How does a small protein hold on to a surface that is both positively charged and partly greasy? This site, on a bacterial DUF4276 domain-containing protein, combined lysine-rich helices with a loop of histidines, prolines, valine and more lysines. A binder had to accommodate the charges while covering the nonpolar patches between them.

Target sequence: MKLGLILECPKQGTDHQVYEYVIQKLCRDIEVIVVPSGSTNKPGMIAKCGEIAKTLIDAEHCDRVAILWDLIPAWGGTACRKDDVEAIINNLNAANVDLAKVKLICIEPELEGWLIVEGTALTKYKTGICHPHPVKKFNGVKLSAKSDFSKKTISKYLERRYNDITEAIRIAKNIDDFDKIARKHETFARLKDFIEEICR

Starting binder, an 86-residue miniprotein: MEVFEKAFNAMSEEDREFAIRRARNIVGWWREGIEGLSDEEVIKYLKKYIEEDIEELEKEEDPDNRQDTIAFIIAELNLLKEYEAR

Backbone model:
């Protein structure tokens, strides 16, 4: 199974590393393919997604394509999953992409939400970077739509500024129970169900 | 303590066994995090966090957070027993 990813971050950015790690932990046999887009933001990804999807399907021979993006920040308005989806579908249609091959996954509010709805990954991560330091448990939290909630939550627990370029993958590698995250995060559950469906 | 004992005994046998297994891993995290501290300092932190975790358990409504908190209390109690016997 070849799965193409369309992302709003650069190839091998921290978000790409988290997605690939999670996908490969859920199914080892999936080959994850990402092509360079020249885009580093949501508007750019949305504008190019049709062209990129055709490249992944036609040139890279991907069996399926997934488009993953964060709901926040808002780029010129209020963050709205429905508006994002409509724009993506319009551009996929304009490029004559077979929509049956494409999965859309809007992470609400953002990727860091996956890291804070369950407490053990962040707890273990902090234990590994603070010595000597007694282990104080991080409690999984209810997510907020505020644009800085997830990153501020991590920063507060780490007692320093969270580095959103480097740290998401390092925290994610401490996840030991994906079912817990799926129970707490609808978007993660959708990704997990999709990956398990195509795993073969 | 009564809050913890009630919550732990209300769990299924399977869930209690799982919490005990998780507590062994959490003990390992504690040993790594307390390296270089005196036994007196470790005992002080353990007593503090046991108290805080029991207070959190009393207020916590999410089943997964409750199970996590129970596993941490088990680990902290096991370590406290070990350190007080030294």
């Amino acid at each position: 199974m070849k799965l193409g990813l369309i992302l709003e971050c650069p190839k091998q950015g921290t978000d790409h590393q988290v997605y690939e790690y999670v996908i490969q932990k859920l199914c080892r046999d999936i080959e994850v393919i990402v092509v360079p887009s020249g885009s580093t933001n949501k508007p750019g990804m949305i504008a190019k997604c049709g062209e990129i999807a055709k490249t992944l399907i036609d040139a890279e021979h991907c069996d399926r394509v997934a488009i993953l993006w964060d709901l926040i920040p808002a780029w010129g308005g209020t963050a709205c999953r429905k508006d994002d989806v409509e724009a993506i579908i319009n551009n996929l249609n304009a490029a004559n992409v077979d929509l049956a091959k494409v999965k859309l996954i809007c992470i609400e509010p953002e990727l860091e939400g996956w890291l804070i709805v369950e407490g053990t990954a962040l707890t273990k991560y902090k234990t590994g970077i603070c010595h000597p330091h007694p282990v104080k448990k991080f409690n999984g939290v209810k997510l907020s739509a505020k644009s800085d909630f997830s990153k501020k939550t991590i920063s507060k627990y780490l007692e320093r500024r969270y580095n959103d370029i480097t740290e998401a993958i390092r925290i994610a590698k401490n996840i030991d129970d994906f079912d817990k995250i799926a129970r707490k995060h609808e978007t993660f559950a959708r990704l997990k169900d999709f990956i398990e469906e195509i795993c073969r | 303590m009564e809050v913890f004992e009630k919550a732990f005994n209300a769990m299924s046998e399977e869930d209690r066994e799982f919490a005990i297994r998780r507590a062994r891993n959490i003990v390992g995290w504690w040993r790594e995090g307390i390296e270089g501290l005196s036994d007196e300092e470790v005992i002080k932190y353990l007593k503090k966090y046991i108290e805080e975790d029991i207070e959190e358990l009393e207020k916590e409504e999410d089943p997964d957070n409750r199970q996590d908190t129970i596993a941490f209390i088990i680990a902290e109690l096991n370590l406290l027993k070990e350190y007080e016997a030294r």

All structures here were computer models, and the outcomes were predicted from them without any measurement. Each variant was compared with the template, the best design so far. Edits always refer to the binder.

## G33Q/D53E

G33Q/D53E came out about level in the prediction, so the template stayed. In helix 2, glutamine traded a backbone hydrogen bond with target H133 for one to the V135 backbone, and packed against T127 and P134. In helix 3, the longer acid lost the salt bridge to target K136. Gains and losses may have cancelled.

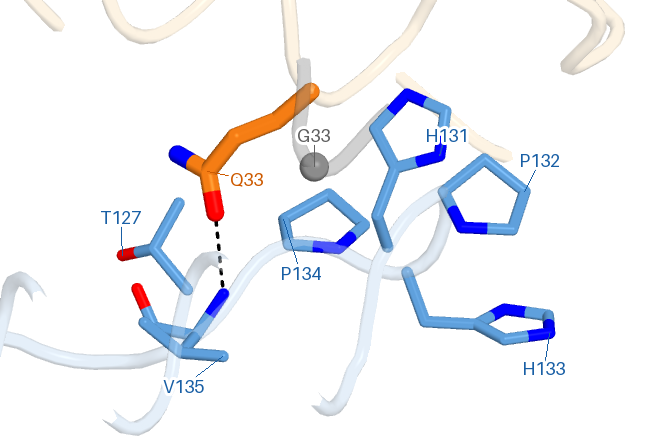
G33Q near target T127 and H131 to V135, with the old side chain gray, the new one orange and target residues blue. The close-ups each come from a single predicted structure, whose polar contacts are dashed; the discussion ignores those that don't recur across predictions.

## L37R/D53W

L37R/D53W fell far behind in the prediction and was dropped. The loop leucine had rested on target P132, and the aspartate had paired with K136. The variant could not be placed reliably, so no new contacts could be read, though adding positive charge and removing an acid plausibly suited this basic surface poorly.

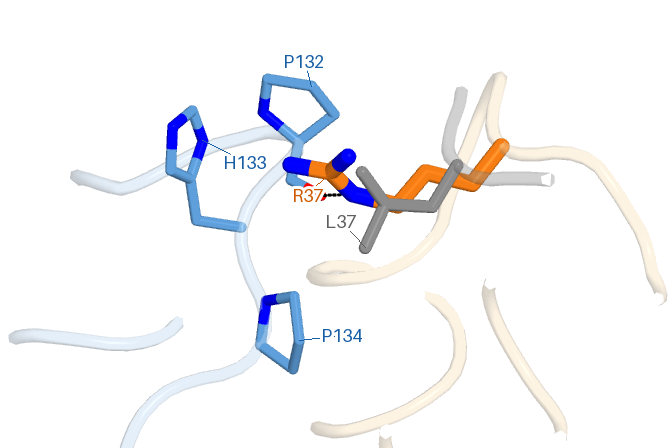
L37R beside target P132, H133 and P134.

## E32N/Y49V

The prediction put E32N/Y49V behind, leaving the template unchanged. Asparagine in helix 2 kept the backbone hydrogen bond to target H131 but lost the packing there. The helix 3 tyrosine had lain across target P134, V135 and K136, whereas valine made no lasting contact, probably because it was too short.

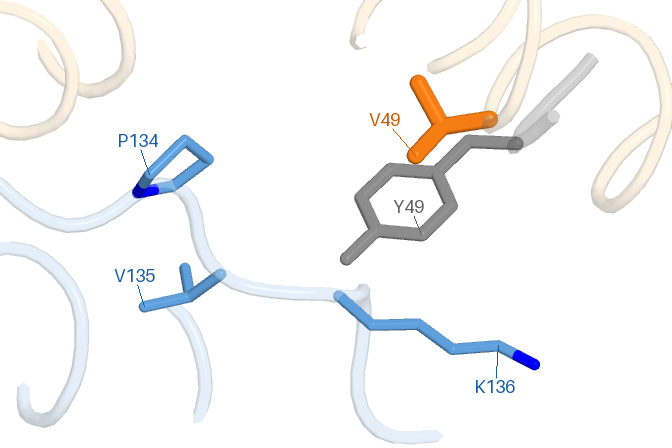
Y49V facing target P134, V135 and K136.

## E35K/E56D

E35K/E56D came out ahead in the prediction and became the template. Loop position 35 went from grazing target P132 to making no stable contact. In helix 3, the shorter acid kept its bonds to target K136 and N139 but gave up K137. Binder Y49 gained a hydrogen bond to the P134 backbone, and binder Y45 packed against H133. The helix may have seated better, though neither edit was tested alone.

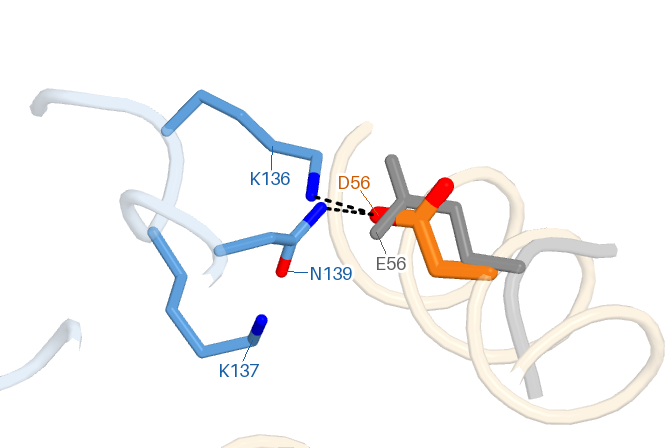
E56D among target K136, K137 and N139.

## L37V/D62T

L37V/D62T was set aside after landing far behind in the prediction. Leucine had been touching target P134, while valine only brushed P132 and H133. In another binder loop, threonine lost the aspartate's salt bridge to target K184. New hydrogen bonds elsewhere apparently did not make up for these losses.

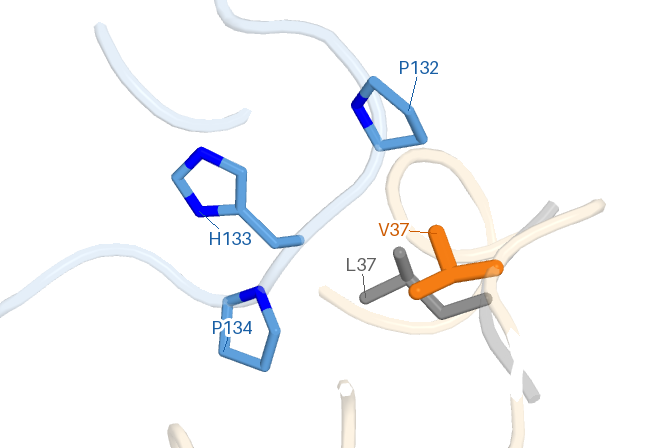
L37V next to target P132, H133 and P134.

## W29Q/D64Y

With W29Q/D64Y the prediction put the design far behind, and the template stood. The helix 2 tryptophan had covered target T120 and K124, and the helix 4 aspartate had paired with R183 and K184. No dependable pose emerged, perhaps because a broad ring and a well-placed charge vanished together.

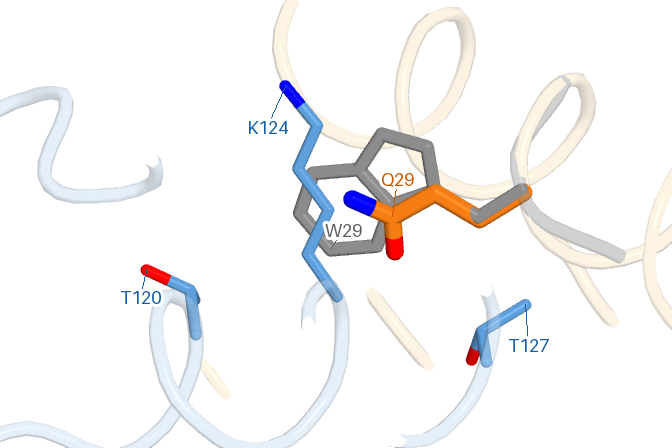
W29Q, overlaid on the template's pose, near target T120, K124 and T127.

## R22K/E52D

R22K/E52D trailed in the prediction and was not kept. Lysine in helix 2 touched target T120 but, like arginine, put a positive charge near K180. In helix 3, glutamate had packed along target K136, which aspartate hardly reached. Both edits preserved charge, suggesting that length or shape mattered.

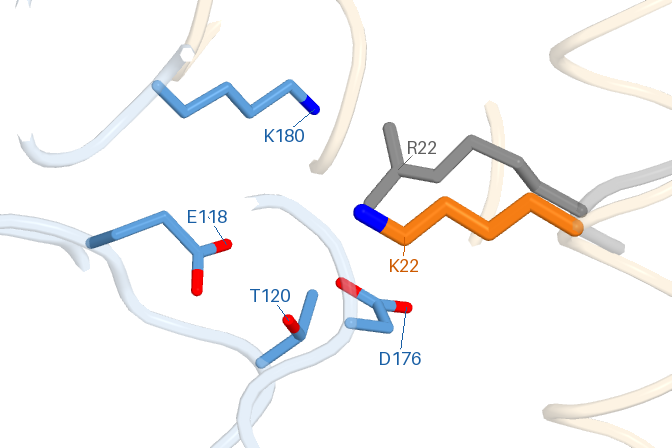
R22K with target E118, T120, D176 and K180.

## W29F/G36R

Behind in the prediction, W29F/G36R did not replace the template. Phenylalanine still lay against target T120 and K124, and loop position 36 had no lasting contact before or after. The contacts did not explain the result, although a smaller ring or the loss of a flexible glycine could have contributed.

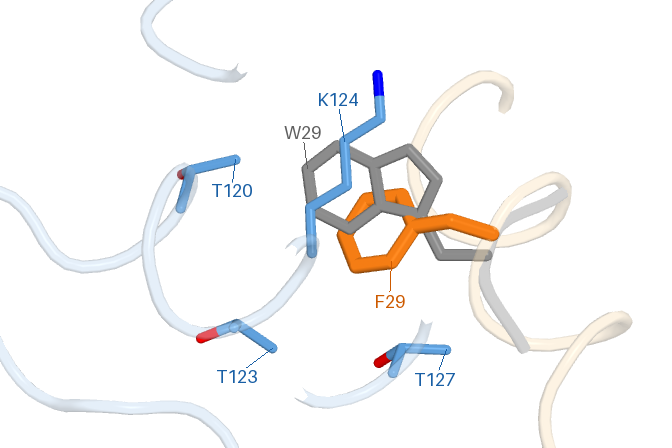
W29F beside target T120, T123, K124 and T127.

## G33A/F72Y

G33A/F72Y moved ahead in the prediction, and both edits were carried forward. Glycine had only skimmed the target in this template, whereas alanine made a backbone hydrogen bond to H131. In helix 4, tyrosine kept the packing on target K137 but lost T123. Binder R22 gained bonds to target T120 and D176. Alanine favors helices more than glycine does and may have steadied helix 2, but its share could not be isolated.

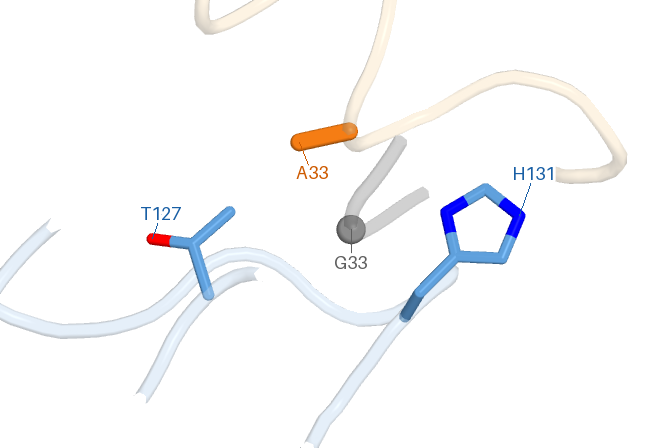
G33A near target T127 and H131.

## R22Q/T69I

The prediction placed R22Q/T69I behind, so it was discarded. Glutamine lost the arginine's links to target T120 and D176. In helix 4, threonine had hydrogen-bonded to target K137 and packed against it, while isoleucine, lacking a hydroxyl, touched N139 instead. These lost polar contacts seemingly outweighed any relief of repulsion near K180.

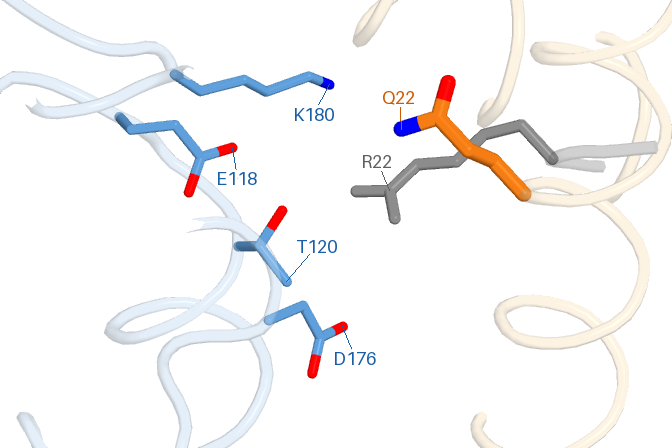
R22Q among target E118, T120, D176 and K180.

## Y49F/T69I

Y49F/T69I came out behind in the prediction, and the template remained. Phenylalanine still covered target P134, V135 and K136 but could not hydrogen-bond to the P134 backbone. Isoleucine again left K137 for N139. Each edit removed a bonding hydroxyl, so either could have been responsible.

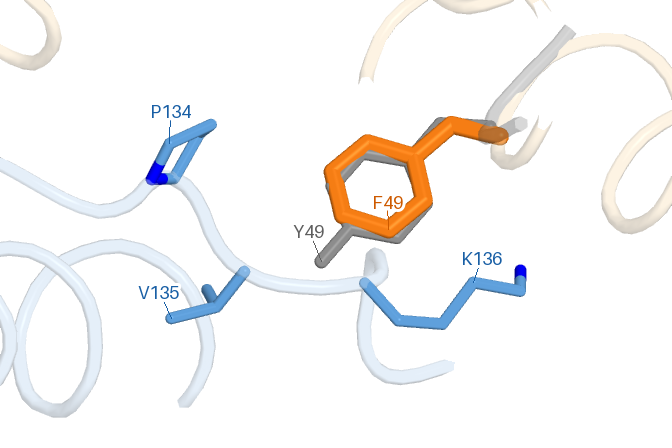
Y49F against target P134, V135 and K136.

## L37H/Y72N

L37H/Y72N finished far behind in the prediction and went no further. Leucine had packed against target P132 and H133, and tyrosine against K137. The variant's placement was too uncertain to interpret, but more polar replacements may have weakened both patches.

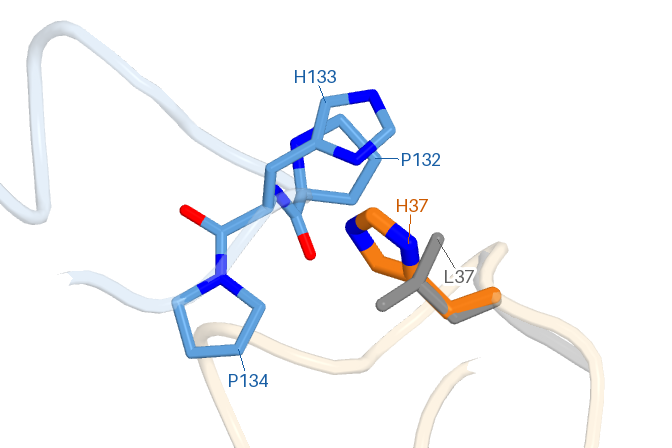
L37H, overlaid on the template's pose, beside target P132, H133 and P134.

## D56Y/D62W

The template was retained over D56Y/D62W, which the prediction put far behind. The two aspartates had formed salt bridges with target K136 and K184, while the rings leaned on N139 and K142. The binder shifted, and its D53 also lost K136. Bulk appeared to be a poor substitute for charge pairing here.

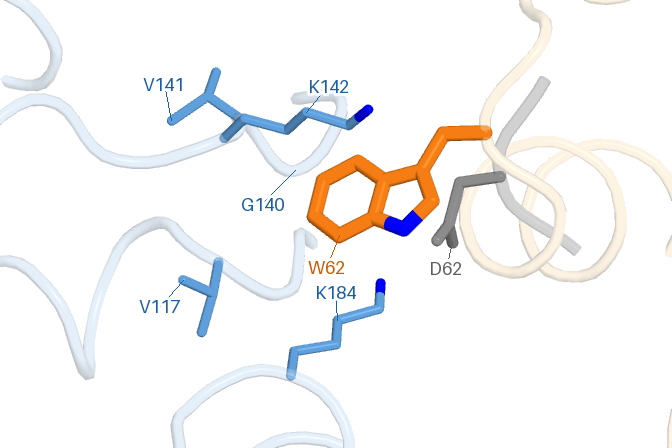
D62W near target V117, G140, V141, K142 and K184.

## Y49L/T69D

Y49L/T69D dropped far behind in the prediction and was not adopted. Leucine kept touching target P134 and K136 but lost V135 and the backbone hydrogen bond. Aspartate replaced threonine's hydrogen bond to target K137 with a salt bridge, so a new charge pair was no guarantee of progress.

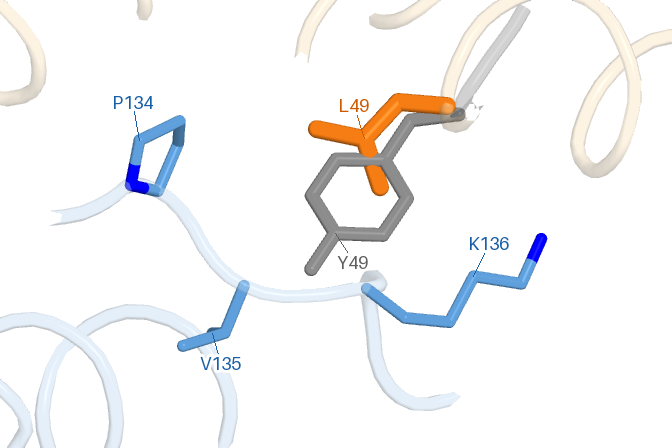
Y49L facing target P134, V135 and K136.

## F18E/E76Y

F18E/E76Y pulled ahead in the prediction and became the template. Position 18, in helix 2, had no stable target contact either way, and the new helix 4 tyrosine only grazed target V135. Binder W29 moved from target T120 to T127, and binder D53 gained packing on K137. These small changes left the gain largely unexplained.

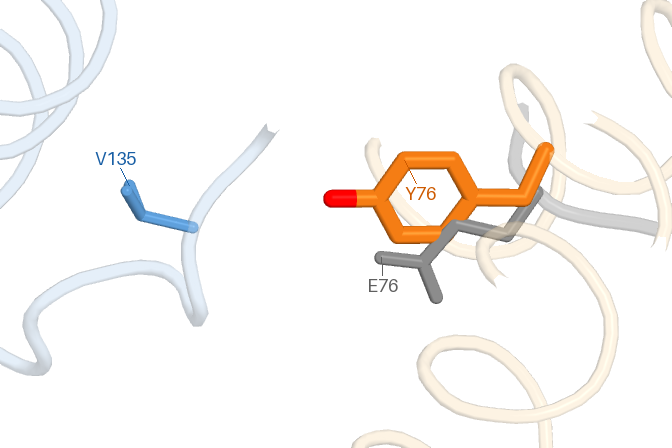
E76Y near target V135.

## I34G/D53A

In the prediction I34G/D53A ended far behind, and the template held. Isoleucine in helix 2 had packed against target P134, whereas glycine scarcely touched H131. Alanine gave up the aspartate's contacts with target K136 and K137, and binder Y45 lost a hydrogen bond to H133. Trimming both side chains probably loosened the hold on this loop.

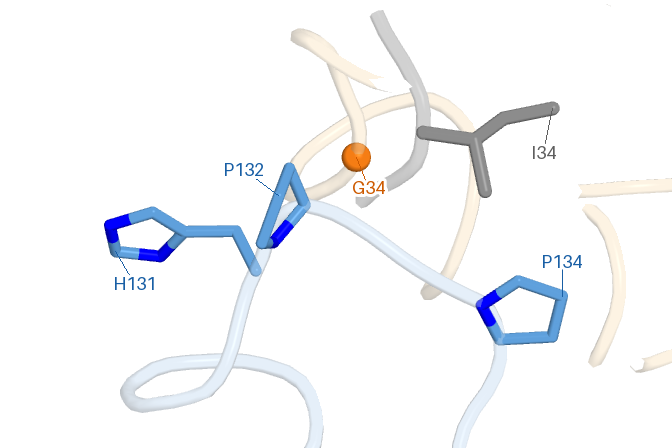
I34G beside target H131, P132 and P134.

## What the predictions favor

The best design carried F18E/G33A/E35K/E56D/F72Y/E76Y. It came out far ahead of the start in the prediction, with a confidently modelled interface.

Final binder: MEVFEKAFNAMSEEDREEAIRRARNIVGWWREAIKGLSDEEVIKYLKKYIEEDIEDLEKEEDPDNRQDTIAYIIAYLNLLKEYEAR

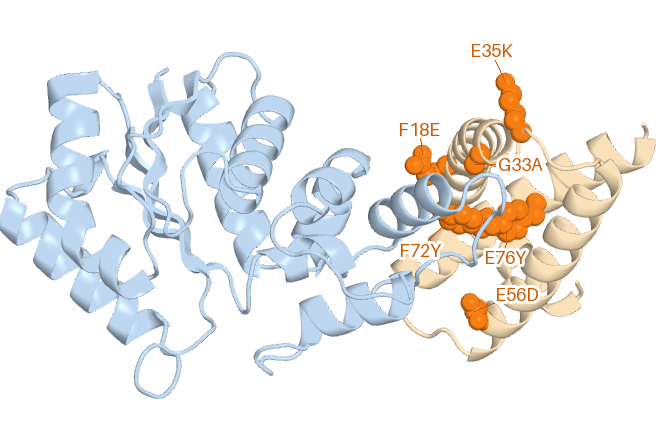
The final complex, with the target pale blue, the binder pale orange and side chains that differ from the start as orange spheres.

Because edits came in pairs, preferences at single positions remain inferences. The predictions favor enclosing the target's P132 to V135 stretch with binder W30, I34, L37, Y45 and Y49, the last offering both a ring and a hydroxyl. They favor tryptophan at binder position 29 against target K124 and T127, and an aromatic ring at 72 with threonine at 69 against target K137.

Around that core, they favor acids facing the target's positive charges: binder D53 and D56 at K136, D62 at K184, D64 at R183 and K184, and D68 at K180. The changes to avoid are shrinking the nonpolar contacts or making them polar, removing the hydroxyls at binder positions 49 and 69, and trading paired acids for neutral or bulky side chains.